The target was a thioredoxin-like fold domain-containing protein from the Patescibacteria group.

Target sequence: MIFFLPYIYIIIGHMVTLQVVTVPGCVECRRFEEWWKVNSAQFPNVKFEEINALEQKGQELVFKYSIFSSPGLIINGDLFSTGGVNTEKLAAKLKEL

Starting nanobody, numbered sequentially along the chain: EVQLVESGGGLVQPGGSLRLSCAASGRTVSDLDMAWYRQAPGKGRELVAGILSGGSTLYADSVKGRFTISRDNAKNTLYLQMNSLRPEDTAVYYCAAVDLSKITERGGWIQVAVYWGQGTLVTVSS

All structures and effects on binding were predicted by computation, and none was measured experimentally.

The first mutant carried Val112Leu in CDR3, where valine formed a backbone hydrogen bond with target Phe68. It was predicted to bind much more tightly and became the parent sequence. Leucine kept that bond and rested against target Val62 and Phe68, suggesting that its longer side chain filled this hydrophobic patch better. Nearby, binder Gln111 gained hydrogen bonds to target Phe68 and Ser69, while binder Ile110 lost one to target Ser70.

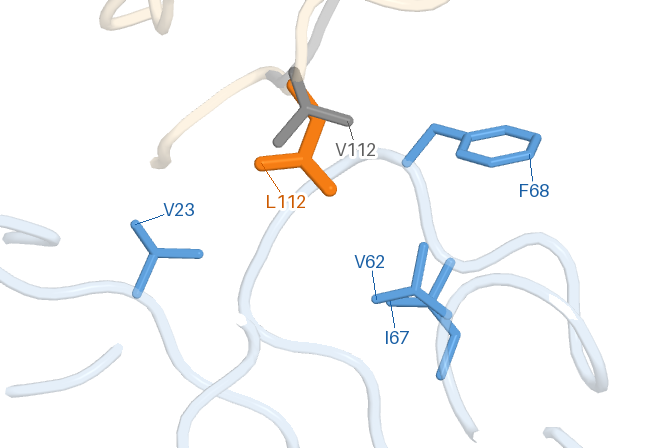
Val112Leu, with the old side chain in gray, the new one in orange, and target Val23, Val62, Ile67 and Phe68 in blue. In every panel, a dashed line is a polar contact in that particular model; the text goes by what most predictions agree on, which may be fewer bonds.

Ile103Leu altered a CDR3 residue that only grazed target Val23. The change was predicted to strengthen binding and was carried forward. Leucine touched Val23 just as lightly, so the contacts did not explain the gain.

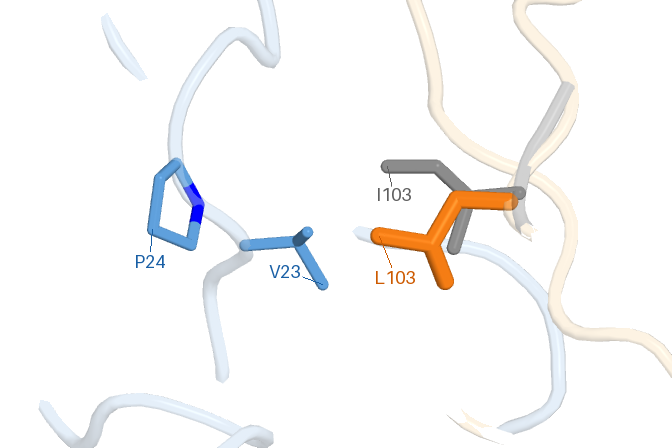
Ile103Leu beside target Val23 and Pro24.

Leu58Gly/Glu105Arg/Ile110Val spanned CDR2 and CDR3. Leu58 had lain against target Glu60, Glu105 had brushed target Val27, and Ile110 had contacted target Val23 and Cys26 while its backbone bonded to Ser70. This mutant was a far poorer predicted binder than the parent sequence. Gly58 made no lasting contact, and Val110 lost target Val23 and part of the bonding to Ser70. A new hydrogen bond from Arg105 to the target Gly25 backbone apparently did not compensate, although no single change could be blamed.

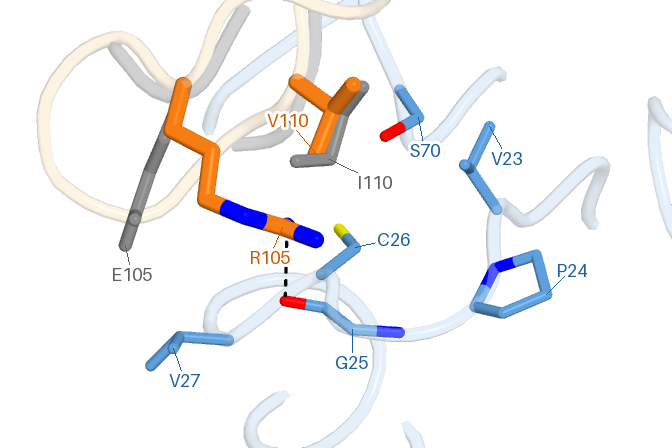
Ile110Val and Glu105Arg with target Val23 to Val27 and Ser70.

Leu58Tyr placed an aromatic ring at the CDR2 position that leaned on target Glu60. It was predicted to weaken binding greatly. Tyrosine touched both Glu60 and Phe63 of the target, so lost contact was not the explanation. The broad, rigid ring may have been hard to accommodate there.

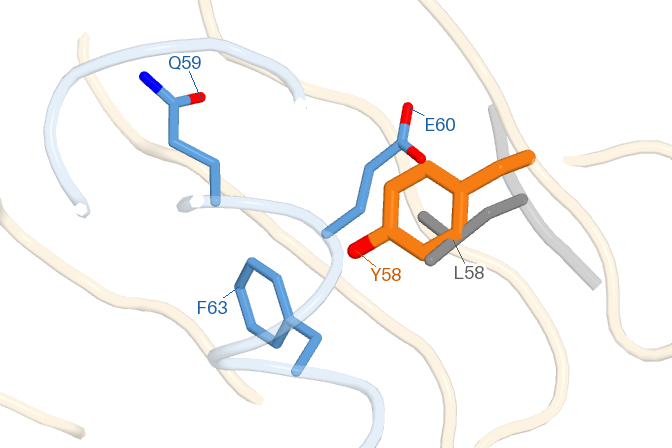
Leu58Tyr near target Gln59, Glu60 and Phe63.

Leu112Gly removed the side chain that met target Val62 and Phe68. The mutant was predicted to bind far more weakly. Glycine kept no stable contact, not even the backbone bond to Phe68. Binder Gly108 also lost its backbone bonds to target Val27 and Glu28, and binder Leu52 parted from target Gln56. A hydrophobic side chain at position 112 therefore probably helped to seat the whole loop.

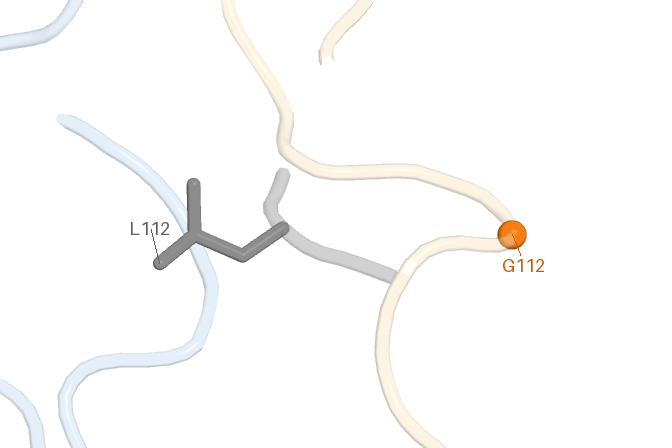
Leu112Gly, with the parent binder superimposed on the mutant's pose and no target residue near enough to be drawn.

Val114Tyr enlarged a CDR3 residue that sat against target Phe68. The result was a poorer predicted binder. Tyrosine still contacted Phe68 but found no additional partner, and the site may have been better suited to a compact side chain.

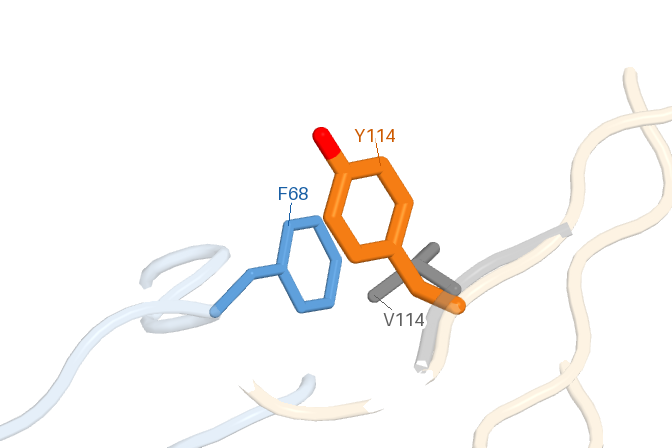
Val114Tyr next to target Phe68.

In Leu52Val/Gly107Gln/Gly108Ala, the CDR2 leucine had contacted target Gln56, Gln59 and Phe63. In CDR3, Gly107 had no regular partner, whereas Gly108 made backbone hydrogen bonds with target Val27 and Glu28. Together the changes were predicted to weaken binding sharply. Val52 no longer reached Gln56, Ala108 lost the bond to Val27, and Gln107 remained unengaged. Binder Tyr37 and Val98 also lost packing against target Phe63. A shorter side chain at 52 or a less flexible CDR3 could each have contributed.

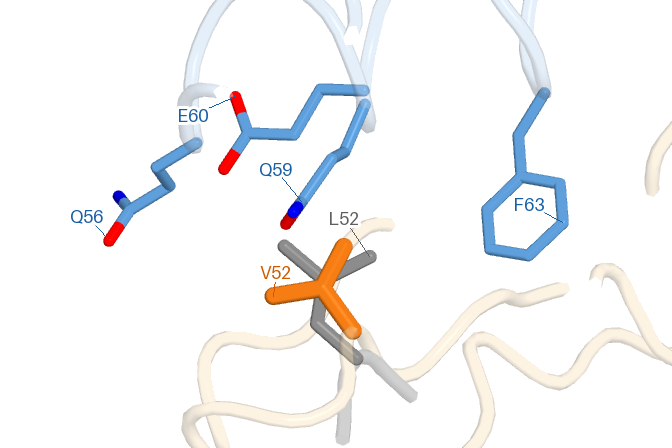
Leu52Val among target Gln56, Gln59, Glu60 and Phe63.

Met34Tyr replaced a CDR1 residue in marginal contact with target Phe63. This mutant was predicted to bind worse. The contact stayed marginal, leaving the loss unexplained at the interface, although the ring might have disturbed the nanobody's own packing.

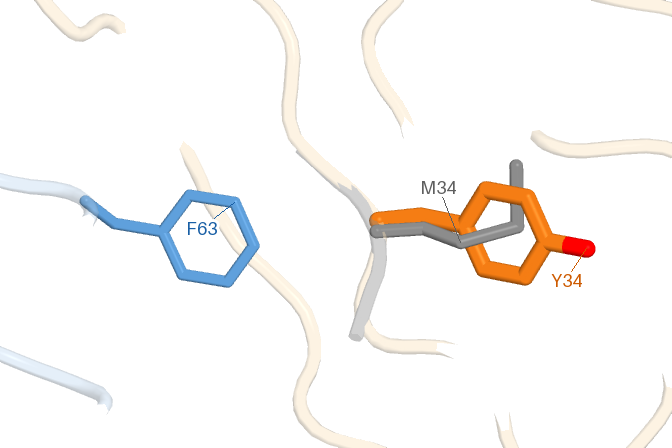
Met34Tyr and target Phe63.

Asp33Asn removed the charge from a CDR1 side chain lying against target Phe63. Predicted binding was essentially unchanged, and the parent sequence was kept. Asparagine retained Phe63 and both touched and hydrogen-bonded to target Gln59. The new bond may only have replaced comparable bonds to water.

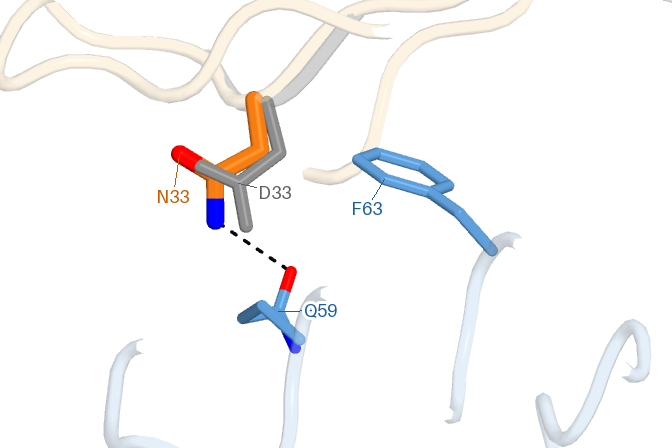
Asp33Asn with target Gln59 and Phe63.

Asp33Tyr put a large aromatic residue at the same position beside target Phe63. The mutant was predicted to bind much worse. Tyrosine contacted target Gln59 and Phe63, but binder Leu100 lost its contact with Gln59, which suggested that the ring crowded a space shared by CDR1 and CDR3.

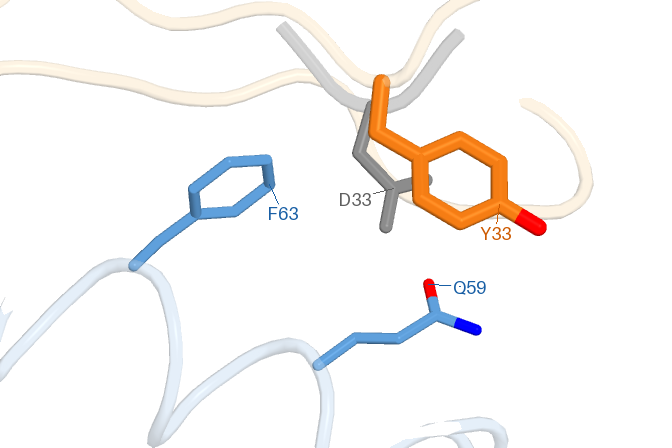
Asp33Tyr with target Gln59 and Phe63.

Asp33Gln/Gly108Tyr/Ile110Gln changed the aspartate beside target Phe63, the glycine bonded to target Val27 and Glu28, and the isoleucine resting on target Val23 and Cys26. The combination was predicted to bind more weakly. Gln33 still met Phe63, and Tyr108 lay against Val27 but lost the backbone bonds. Gln110 kept backbone pairing with target Ser70 without the nonpolar contacts. The losses in CDR3 were a plausible cause, though the changes were not tested separately.

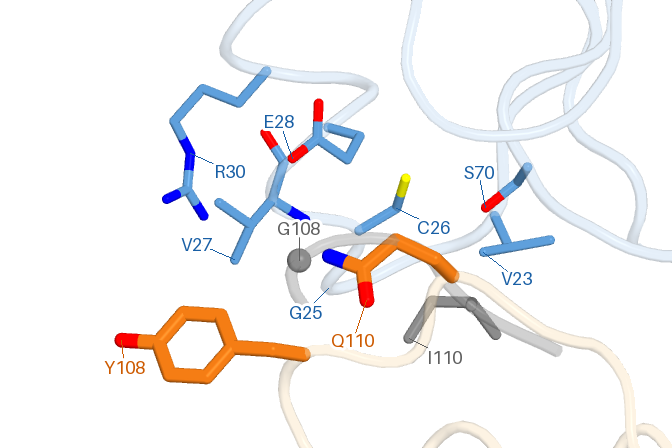
Ile110Gln and Gly108Tyr near target Val23, Cys26, Val27, Glu28 and Ser70.

Asp33Leu/Trp109Ser/Leu112Ile came next. In the parent sequence, Asp33 touched target Phe63, Trp109 in CDR3 covered target Glu28 and Gly83, and Leu112 met target Val62 and Phe68. This mutant was a better predicted binder and became the new parent sequence. Leu33 contacted target Gln59 and Phe63, and Ser109 hydrogen-bonded to the target Ser70 backbone. Ile112 traded Val62 for target Val23 while keeping its packing and backbone bond with Phe68. In CDR2, Ser53 gained hydrogen bonds to target Gln59, and Leu52 reached target Glu60. Both a nonpolar neighbor for Phe63 and the added bonds may have helped, but the credit could not be divided.

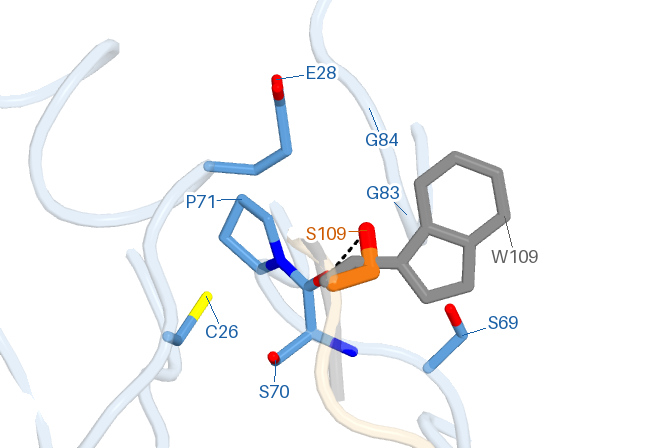
Trp109Ser surrounded by target Cys26, Glu28, Ser69 to Pro71, Gly83 and Gly84.

Leu33Ile/Ile51Val/Leu58Arg altered CDR1 and CDR2 around target Phe63. Ile51 had only skimmed that ring, while Leu33 and Leu58 lay against it and also touched target Gln59 and Glu60, respectively. The mutant was predicted to bind about as well as the parent sequence and was not retained. Ile33 and Val51 reproduced the earlier contacts. Arg58 formed a salt bridge with Glu60 but left Phe63, possibly an even exchange.

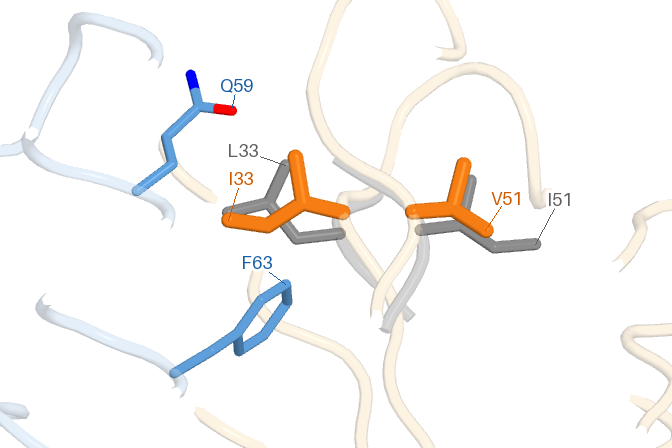
Leu33Ile and Ile51Val beside target Gln59 and Phe63.

Glu105Leu replaced a charged CDR3 residue that lightly touched target Val27. It made no appreciable difference to predicted binding and was not kept. Leucine made only glancing contact with target Gly25 and Val27, consistent with a position at the edge of the interface.

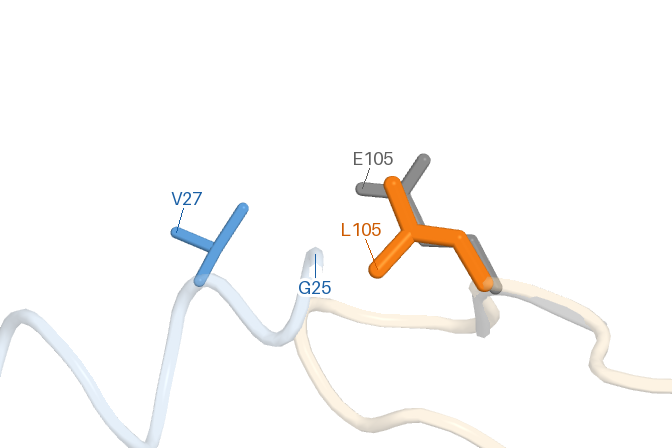
Glu105Leu near target Gly25 and Val27.

Leu58Thr shortened the side chain that rested on target Glu60 and Phe63. Predicted binding stayed about level, and the parent sequence stood. Threonine kept only a faint contact with Phe63, implying that leucine's packing here contributed little in this background.

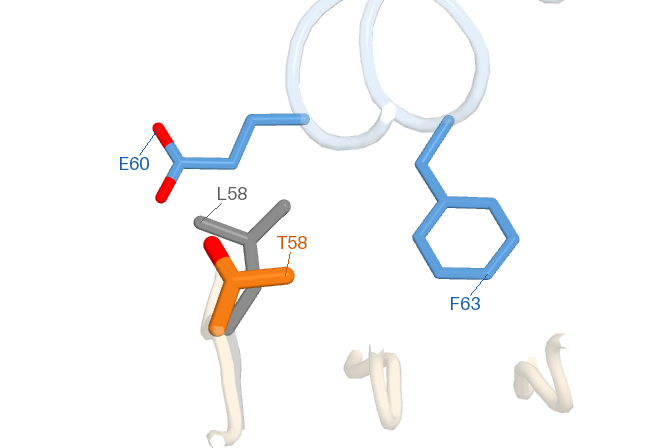
Leu58Thr with target Glu60 and Phe63.

Ser109Arg/Ile110Glu/Gln111Ile changed consecutive CDR3 residues. Ser109 and Gln111 had hydrogen-bonded to target Ser70 and Ser69, respectively, and Ile110 had covered target Val23, Gly25 and Cys26. The changes were predicted to weaken binding. Arg109 and Ile111 lost those bonds, while Glu110 kept Cys26 and bonded to the target Val27 backbone but left Val23 and Gly25. Binder Gly108 lost its backbone bonds as well, so a disrupted hydrogen-bond network was a likely contributor.

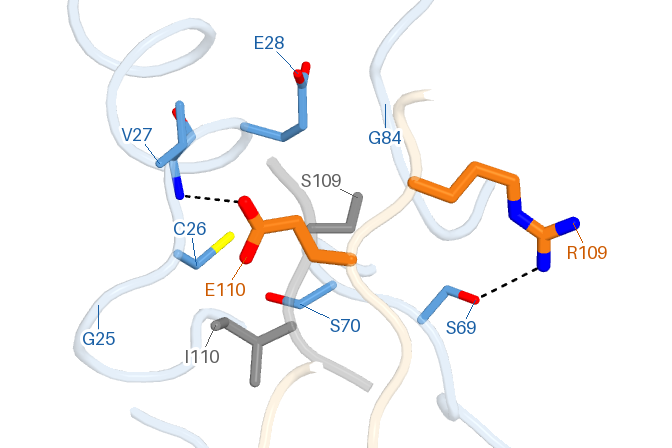
Ile110Glu and Ser109Arg with target Gly25 to Glu28, Ser69, Ser70 and Gly84.

Leu33His/Leu103Phe/Val114Ile replaced Leu33 beside target Gln59 and Phe63, Leu103, which by then rested on target Val23, and Val114 beside target Phe68. The mutant was predicted to bind worse. Each position kept its partners, and Phe103 added target Leu54. However, binder Leu47 and Leu52 lost target Lys64 and Glu60, respectively, and the binder Ser53 backbone lost its bond to Gln59. The new side chains may together have shifted the nanobody on the target.

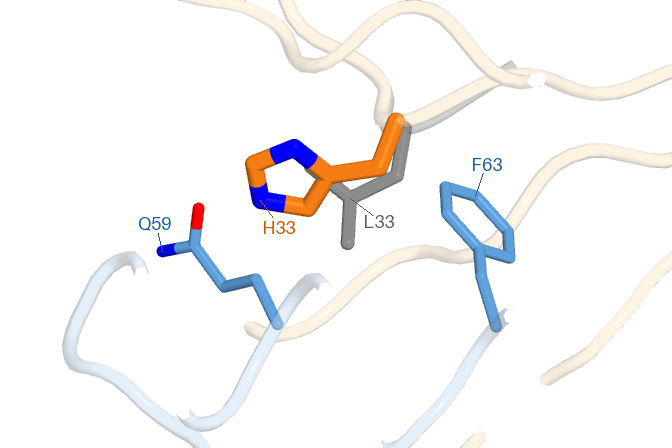
Leu33His next to target Gln59 and Phe63.

The best design overall carried Asp33Leu/Ile103Leu/Trp109Ser/Val112Ile and was predicted to bind far more tightly than the starting nanobody.

Final sequence: EVQLVESGGGLVQPGGSLRLSCAASGRTVSDLLMAWYRQAPGKGRELVAGILSGGSTLYADSVKGRFTISRDNAKNTLYLQMNSLRPEDTAVYYCAAVDLSKLTERGGSIQIAVYWGQGTLVTVSS

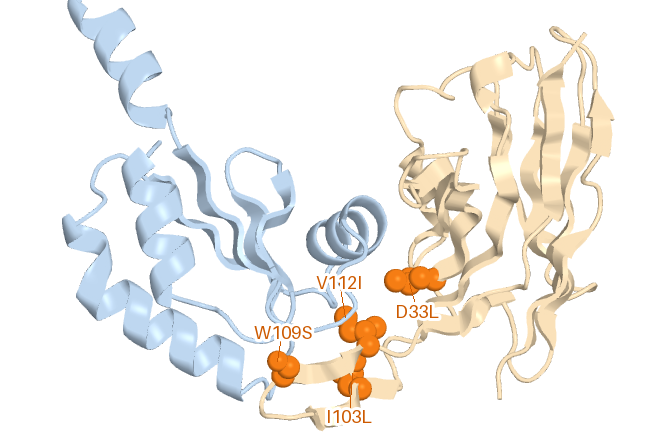
The final complex, with the target in pale blue, the binder in pale orange and the side chains that differ from the start as orange spheres.

Overall, the predictions favored a CDR3 that paired its backbone with the target's loops, through Gly108 to target Val27 and Glu28, Ile110 to target Ser70, and residue 112 to target Phe68. The preferred sequences had leucine or isoleucine at 112, isoleucine at 110 and leucine at 103, with polar Ser109 and Gln111 supplying hydrogen bonds. Binder Val114 and Trp116 completed the cover of Phe68.

The other center was target Phe63, enclosed by the aliphatic binder residues Leu33, Ala35, Leu47, Leu52 and Val98, with binder Tyr37 bonded to its backbone and Ser53 to nearby target Gln59. Binder position 58 tolerated threonine or, in combination, arginine, and position 105 tolerated leucine. The predictions disfavored glycine at 112 and tyrosine at 33, 34, 58 or 114. Every mutant that replaced Gly108 or Ile110 was also a poorer predicted binder, although those changes always came with others.